User: The target is ribosome hibernation promoting factor from Nitrospirales.

Target sequence: MSLMITGRHVEVTPALRRYVETRFKRLERYALRFGDVQVILSVEKYRHVAEVILPLNGVVIQGKTSTTEMYASIDQLFDKIGRQILKRKEKLTSHKVRPVTAVVRERTRKTPAPTVKVETVRVMLHDLSMAQAISRLGHEPQAFVVFKDPVIDRVQVLRRSESGAVQLIDPRPS

Starting minibinder: SEDDQVREQGQRAGEERYFSQNRKMLRFYLREYRRARRRGEDASEARENIAQLLRMRRRARREFAENR

In silico complex, binder last:
Amino acid sequence: MSLMITGRHVEVTPALRRYVETRFKRLERYALRFGDVQVILSVEKYRHVAEVILPLNGVVIQGKTSTTEMYASIDQLFDKIGRQILKRKEKLTSHKVRPVTAVVRERTRKTPAPTVKVETVRVMLHDLSMAQAISRLGHEPQAFVVFKDPVIDRVQVLRRSESGAVQLIDPRPS
Amino acid sequence: SEDDQVREQGQRAGEERYFSQNRKMLRFYLREYRRARRRGEDASEARENIAQLLRMRRRARREFAENR
């Protein structure tokens, strides 16, 4: 899936580009054949508009959202498109349609070099003290809590190691 | 059948919207390219976006034809 992002009256910064790319690349988890995607971001006064047109198995899906903040518009657009894809996936599985060719394409991608698969985990960022973050930390080996300490005003991560120890990951600017 | 004709018309309308949007973006970057050249600014990004849009159009034509 190729993704083109165009900004009209708005700068597409590297951060904004990565945000859009991360969201729309997750659509590959549906194991469907996506064509090349066109995303348009625009600003009119206080309206931040995000629009997409996306080919899926020769059928075109499109969506458009508008809010007062661009990242919110992108999130709403992604949710809207995701629901439309799921609706069409149900239709495709009830009719004889193309086999899951994306699975075959993924296997051919792996032949010469190992490819790292990245799974995205969505978390809500809460303002928590260390004590509150510890109390939310689960006991399973991969448990973690992402939080913002209001005293130091930095994002931190608590995680449980395989040994059961609690570790603090404290990102610092370089 | 009539259901087949409606489905085909819907698919062609979607294809037309895809190419219409691609053409709009192509016109936008052509204007950006010409503006940058007139001002002596770097036009390489607009040029790359034009090339990408042309590649996308060619791939979409092939893919839509294969699904008909």

Advisor: The structures and binding effects discussed here are all computed predictions, not measurements.

User: What do Q21M and E63L do to the binder?

Advisor: Predicted binding is improved, and both mutations enter the baseline. On helix 1, Q21 lay against the target's I40 and I53; methionine keeps those contacts and extends to Q38 and E51. On helix 2, E63 only grazed target G35, whereas leucine rests on P55, although binder F64 loses touch with target G58. Both mutations put nonpolar side chains against nonpolar surface, which probably helps, but their shares cannot be separated.

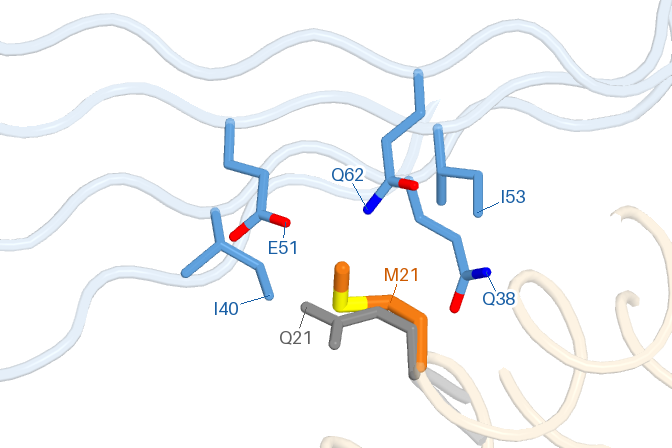
Q21M beside target Q38, I40, E51, I53 and Q62, with the old side chain gray, the new one orange and target residues blue. These views use one predicted model apiece and draw its polar contacts as dashes; the text follows the consensus of the predictions, so the two can differ.

User: How about N22T with Y29E, both on helix 1?

Advisor: The calculation strongly disfavors them and finds no reliable binding arrangement, so the baseline stands. Binder N22 only brushed target Q38, but Y29 lay against target M4 and T6 and hydrogen-bonded to T6. Trading that ring for a negative charge beside a methionine seems the likelier cause.

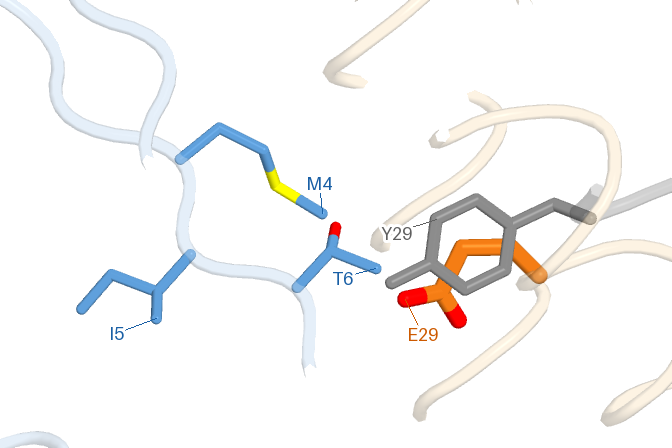
Y29E with target M4, I5 and T6.

User: What happens with F28E and L53I?

Advisor: Predicted binding is essentially unchanged, and neither is kept. Glutamate at binder position 28 touches the target's T6 and R8 as phenylalanine did, adding a salt bridge to R8. Isoleucine at 53, on helix 2, still meets target M4. Nearby, binder Y29 gains a hydrogen bond to the target's I5 backbone but loses packing against T6. The gains and losses may simply cancel.

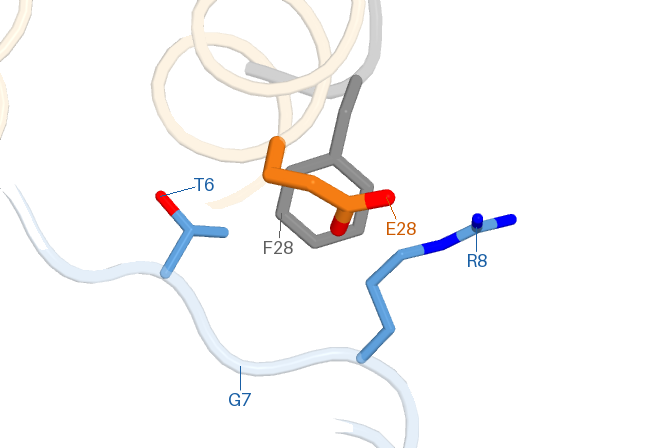
F28E with target T6, G7 and R8.

User: And M21S together with M56D?

Advisor: Predicted affinity decreases sharply, with no dependable placement of the binder, and both are discarded. Binder M21 covered target Q38, I40, E51 and I53, while M56 on helix 2 lay against M4, D36 and Q38. Serine is probably too small to fill the first site, and aspartate would bring a negative charge near the target's own D36.

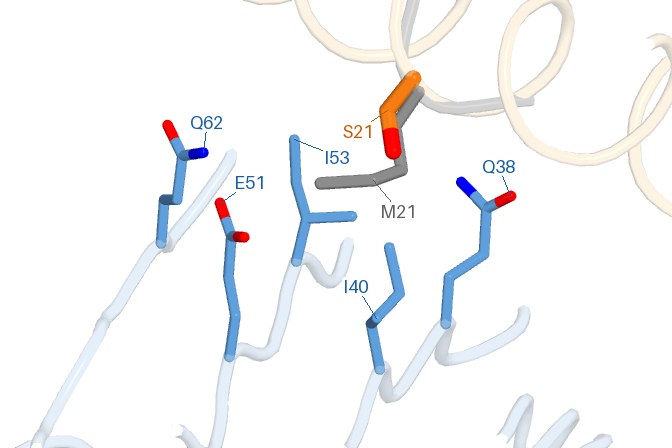
M21S, laid onto the baseline's pose, with target Q38, I40, E51, I53 and Q62.

User: What about F28D and F64Y?

Advisor: By the model, this variant is much less likely to bind, so the baseline stays. Binder D28 forms a salt bridge with target R8 but gives up the phenylalanine's packing against T6 and R8, which the longer glutamate had kept. Near the end of helix 2, Y64 shifts from target P55 and V60 to G58 and V60. Binder L63 also leaves target P55, and Y29 loses its hydrogen bond to target T6. A salt bridge apparently cannot offset all this.

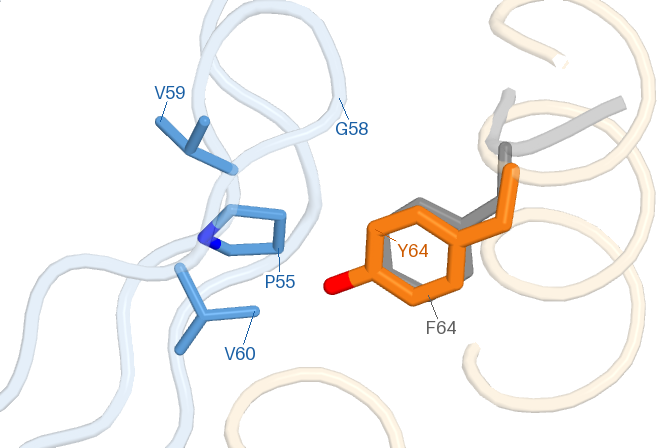
F64Y with target P55, G58, V59 and V60.

User: How do K24W and L53M fare?

Advisor: Predicted affinity increases, and both join the baseline. K24 on helix 1 had no lasting contact, whereas tryptophan spreads across the target's T6, R8 and I40, and binder F28 withdraws from R8. M53 meets target M4 as leucine did. Hydrogen bonds also appear from binder Y29 to the target's I5 backbone and from binder R59 to target S2. A broad ring covering more strand surface is a plausible explanation, though the methionine may contribute.

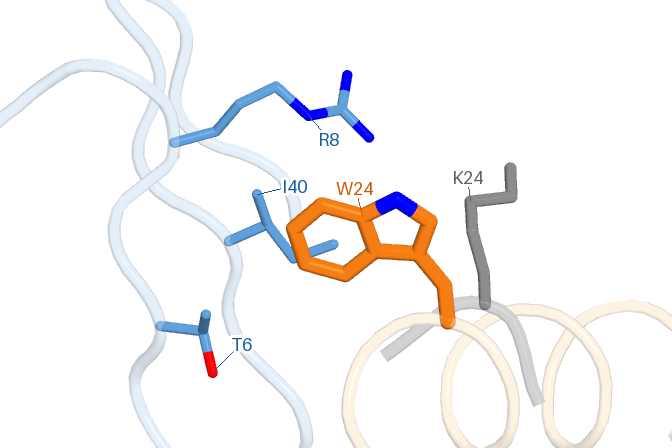
K24W with target T6, R8 and I40.

User: What is the effect of R17E and M25F on helix 1?

Advisor: Predicted binding is greatly reduced, and the pair is dropped. Binder R17 lay against target Q62 and hydrogen-bonded to it; glutamate only skims Q62 and I53. F25 keeps the methionine's contacts with target M4, T6 and Q38 and adds I40, but binder Y29 loses its hydrogen bonds to target I5 and T6. The rigid ring may disturb that neighbor, and losing the arginine may compound the damage.

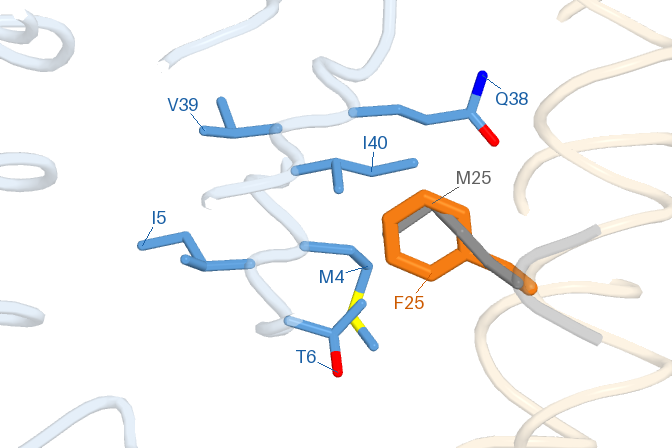
M25F with target M4, I5, T6, Q38, V39 and I40.

User: Next, E15S and M21L?

Advisor: They are heavily disfavored by the calculation and are not carried forward. Position 15 on helix 1 makes only glancing contact near target V60 with either side chain. Binder L21 retains target I40 and I53 but no longer reaches Q38 or E51, and binder M25 slips off target M4. This suggests that position 21 needs the right shape as well as nonpolar character.

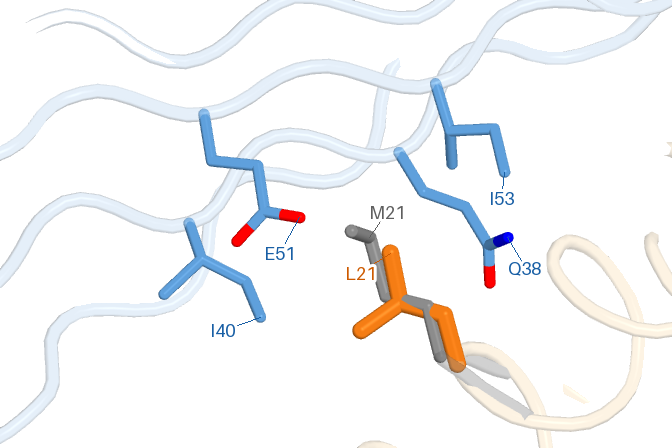
M21L with target Q38, I40, E51 and I53.

User: And G14L with M21I?

Advisor: Predicted affinity stays about level, so the baseline is retained. G14 on helix 1 hardly reached the target, while leucine settles against its V60 and Q62, and binder Q11 gains a hydrogen bond to the target's V60 backbone. I21 holds target Q38, I40 and I53 but loses E51. Binder R17 swaps its hydrogen bond to target Q62 for a salt bridge with E51. The new contacts toward the start of the helix may compensate for a poorer fit at 21.

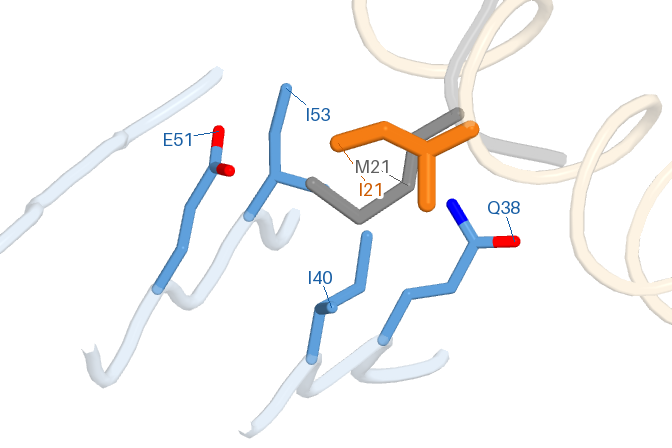
M21I with target Q38, I40, E51 and I53.

User: What do Y29L and M56W give?

Advisor: Binding becomes far less likely by the model, which cannot settle on a convincing complex, and neither is adopted. Leucine lacks the ring and hydroxyl of binder Y29, which covered target M4 and T6 and hydrogen-bonded to I5 and T6. Tryptophan may be too bulky where binder M56 fitted against target M4, D36 and Q38. Either could be responsible.

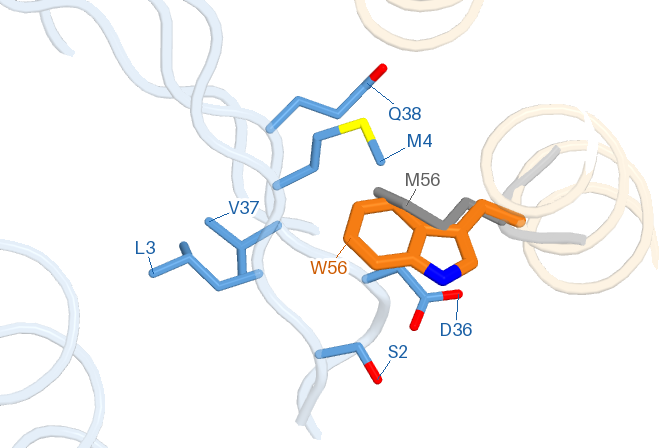
M56W with target S2, L3, M4, D36, V37 and Q38.

User: What if M25F is paired with R59S?

Advisor: Predicted affinity decreases steeply, leaving the baseline in place. On helix 2, R59 formed a salt bridge with target D36 and a hydrogen bond to S2; short, neutral serine makes neither. Binder F25 again adds target I40, and binder Y29 again loses its bond to the target's I5 backbone. That recurrence casts suspicion on phenylalanine, although both rounds containing it also remove an interface arginine.

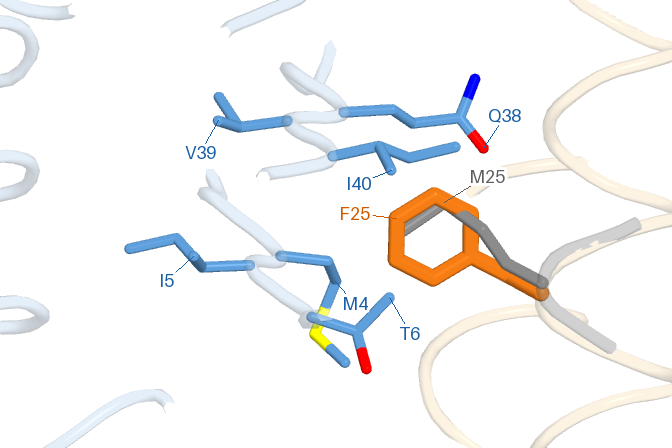
M25F with target M4, I5, T6, Q38, V39 and I40.

User: How does M21R with N67G turn out?

Advisor: Predicted binding is reduced by a wide margin, so both are set aside. Binder R21 forms a salt bridge with target E51 and still touches I53, but abandons Q38 and I40. At the tip of helix 2, glycine loses the asparagine's contact with target G58, and binder R59 lets go of target S2. The charge pair seems a poor exchange for the lost packing.

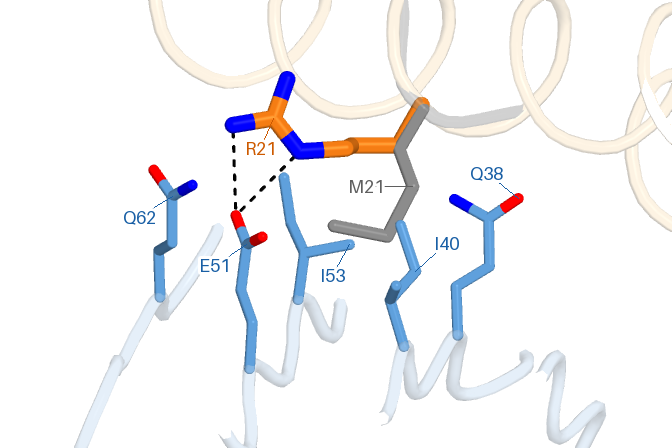
M21R with target Q38, I40, E51, I53 and Q62.

User: What about M21T and M53Y?

Advisor: The calculation disfavors this pair strongly, and the baseline holds. Binder T21 touches target Q38, I40 and I53 but falls short of E51. Y53 stays against target M4 and adds a hydrogen bond to T6, yet binder M25 loses target M4 and binder F28 loses target T6. Threonine may cover its site too thinly, or tyrosine may crowd its neighbors.

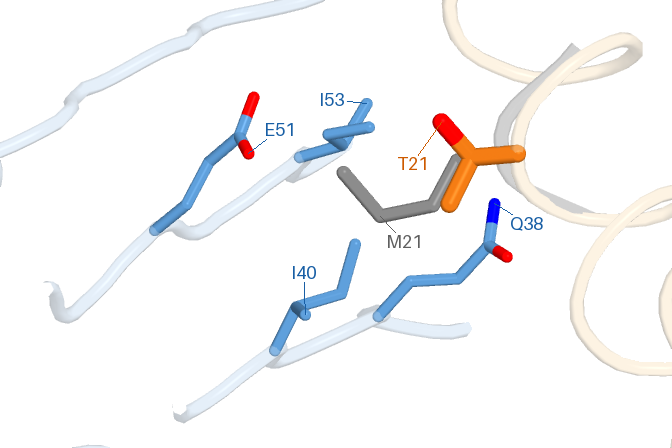
M21T with target Q38, I40, E51 and I53.

User: And R17T with Y18W?

Advisor: Predicted affinity decreases, though less drastically, and neither is kept. On helix 1, W18 reproduces the tyrosine's contacts: it lies against target Q38, I53 and P55, hydrogen-bonds to the D36 backbone, and bonds to Q38 through its own backbone. Binder T17 touches target I53 but loses all hold on Q62, making it the more likely source of the decline.

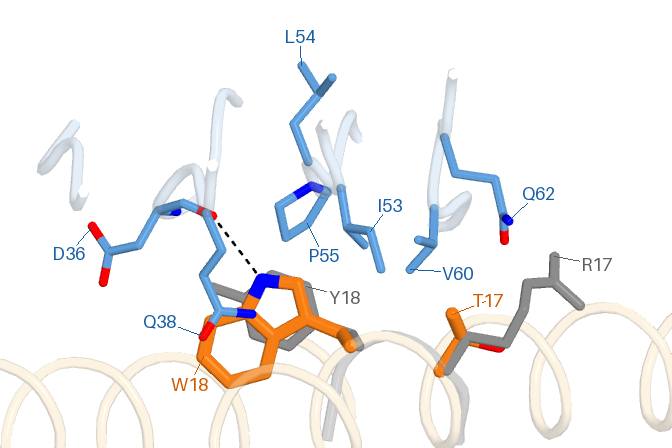
Y18W and R17T with target D36, Q38, I53, L54, P55, V60 and Q62.

User: What comes of Y18L and E66M?

Advisor: Predicted binding is sharply reduced, and the baseline is unaltered. Binder L18 sits against target I53, P55 and V60, but the hydrogen bonds to D36 and Q38 disappear. Late in helix 2, E66 had a salt bridge with target R33, while methionine finds no stable partner. Binder L63 also comes off target P55. Nonpolar contact alone apparently cannot replace these polar links.

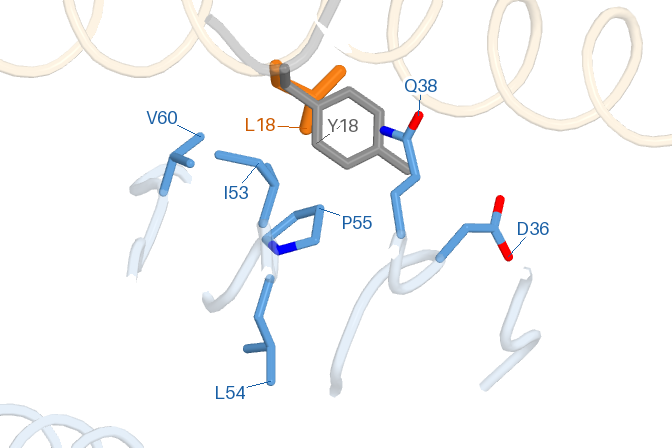
Y18L with target D36, Q38, I53, L54, P55 and V60.

User: What do G14Y and Y18P do?

Advisor: The model makes binding far less likely and offers no trustworthy pose, so both are left out. Proline removes binder Y18's ring and its hydrogen bond to the target's D36 backbone, and it tends to kink a helix. Binder G14 only brushed target I53 and V60. Leucine was accommodated there, but the larger tyrosine might not be.

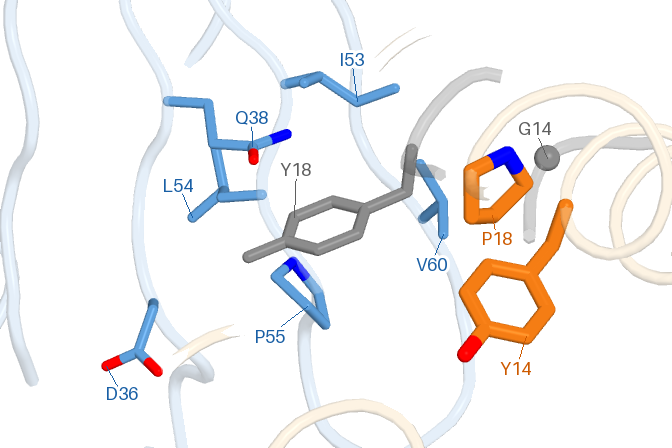
Y18P and G14Y, laid onto the baseline's pose, with target D36, Q38, I53, L54, P55 and V60.

User: Which design is best overall?

Advisor: The baseline carrying Q21M, K24W, L53M and E63L. Its predicted binding is greatly improved over the start, and its interface is modelled with confidence.

Final sequence: SEDDQVREQGQRAGEERYFSMNRWMLRFYLREYRRARRRGEDASEARENIAQMLRMRRRARRLFAENR

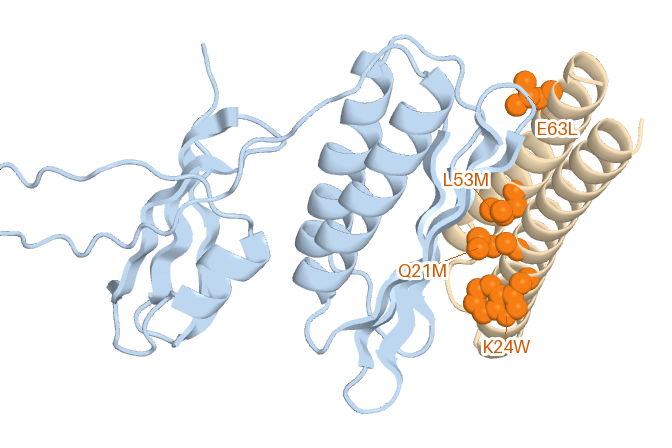
The final complex, with the target pale blue, the binder pale orange and side chains that differ from the start as orange spheres.

User: What does this target want from a binder?

Advisor: The predictions favor broad coverage of its strands, secured by hydrogen bonds and salt bridges. Because mutations came in pairs, individual preferences remain inferences.

On binder helix 1, they favor a hydrogen-bonding aromatic at 18 against target D36, Q38, I53 and P55, a long, flexible methionine at 21 across target I40 and I53, and tryptophan at 24 over target T6, R8 and I40. Methionine at 25 and tyrosine at 29 serve the target's M4–T6 stretch, and arginine at 17 holds its Q62.

On helix 2, they favor methionines at 53 and 56 beside target M4 and nonpolar residues at 63 and 64 against target P55. Arginine at 59 and glutamate at 66 complement the target's D36 and R33.

The predictions argue against small or charged residues at binder 21, replacing Y29, charge or bulk at 56, proline at 18, and possibly phenylalanine at 25. They also discourage giving up existing packing or hydrogen bonds for a new salt bridge.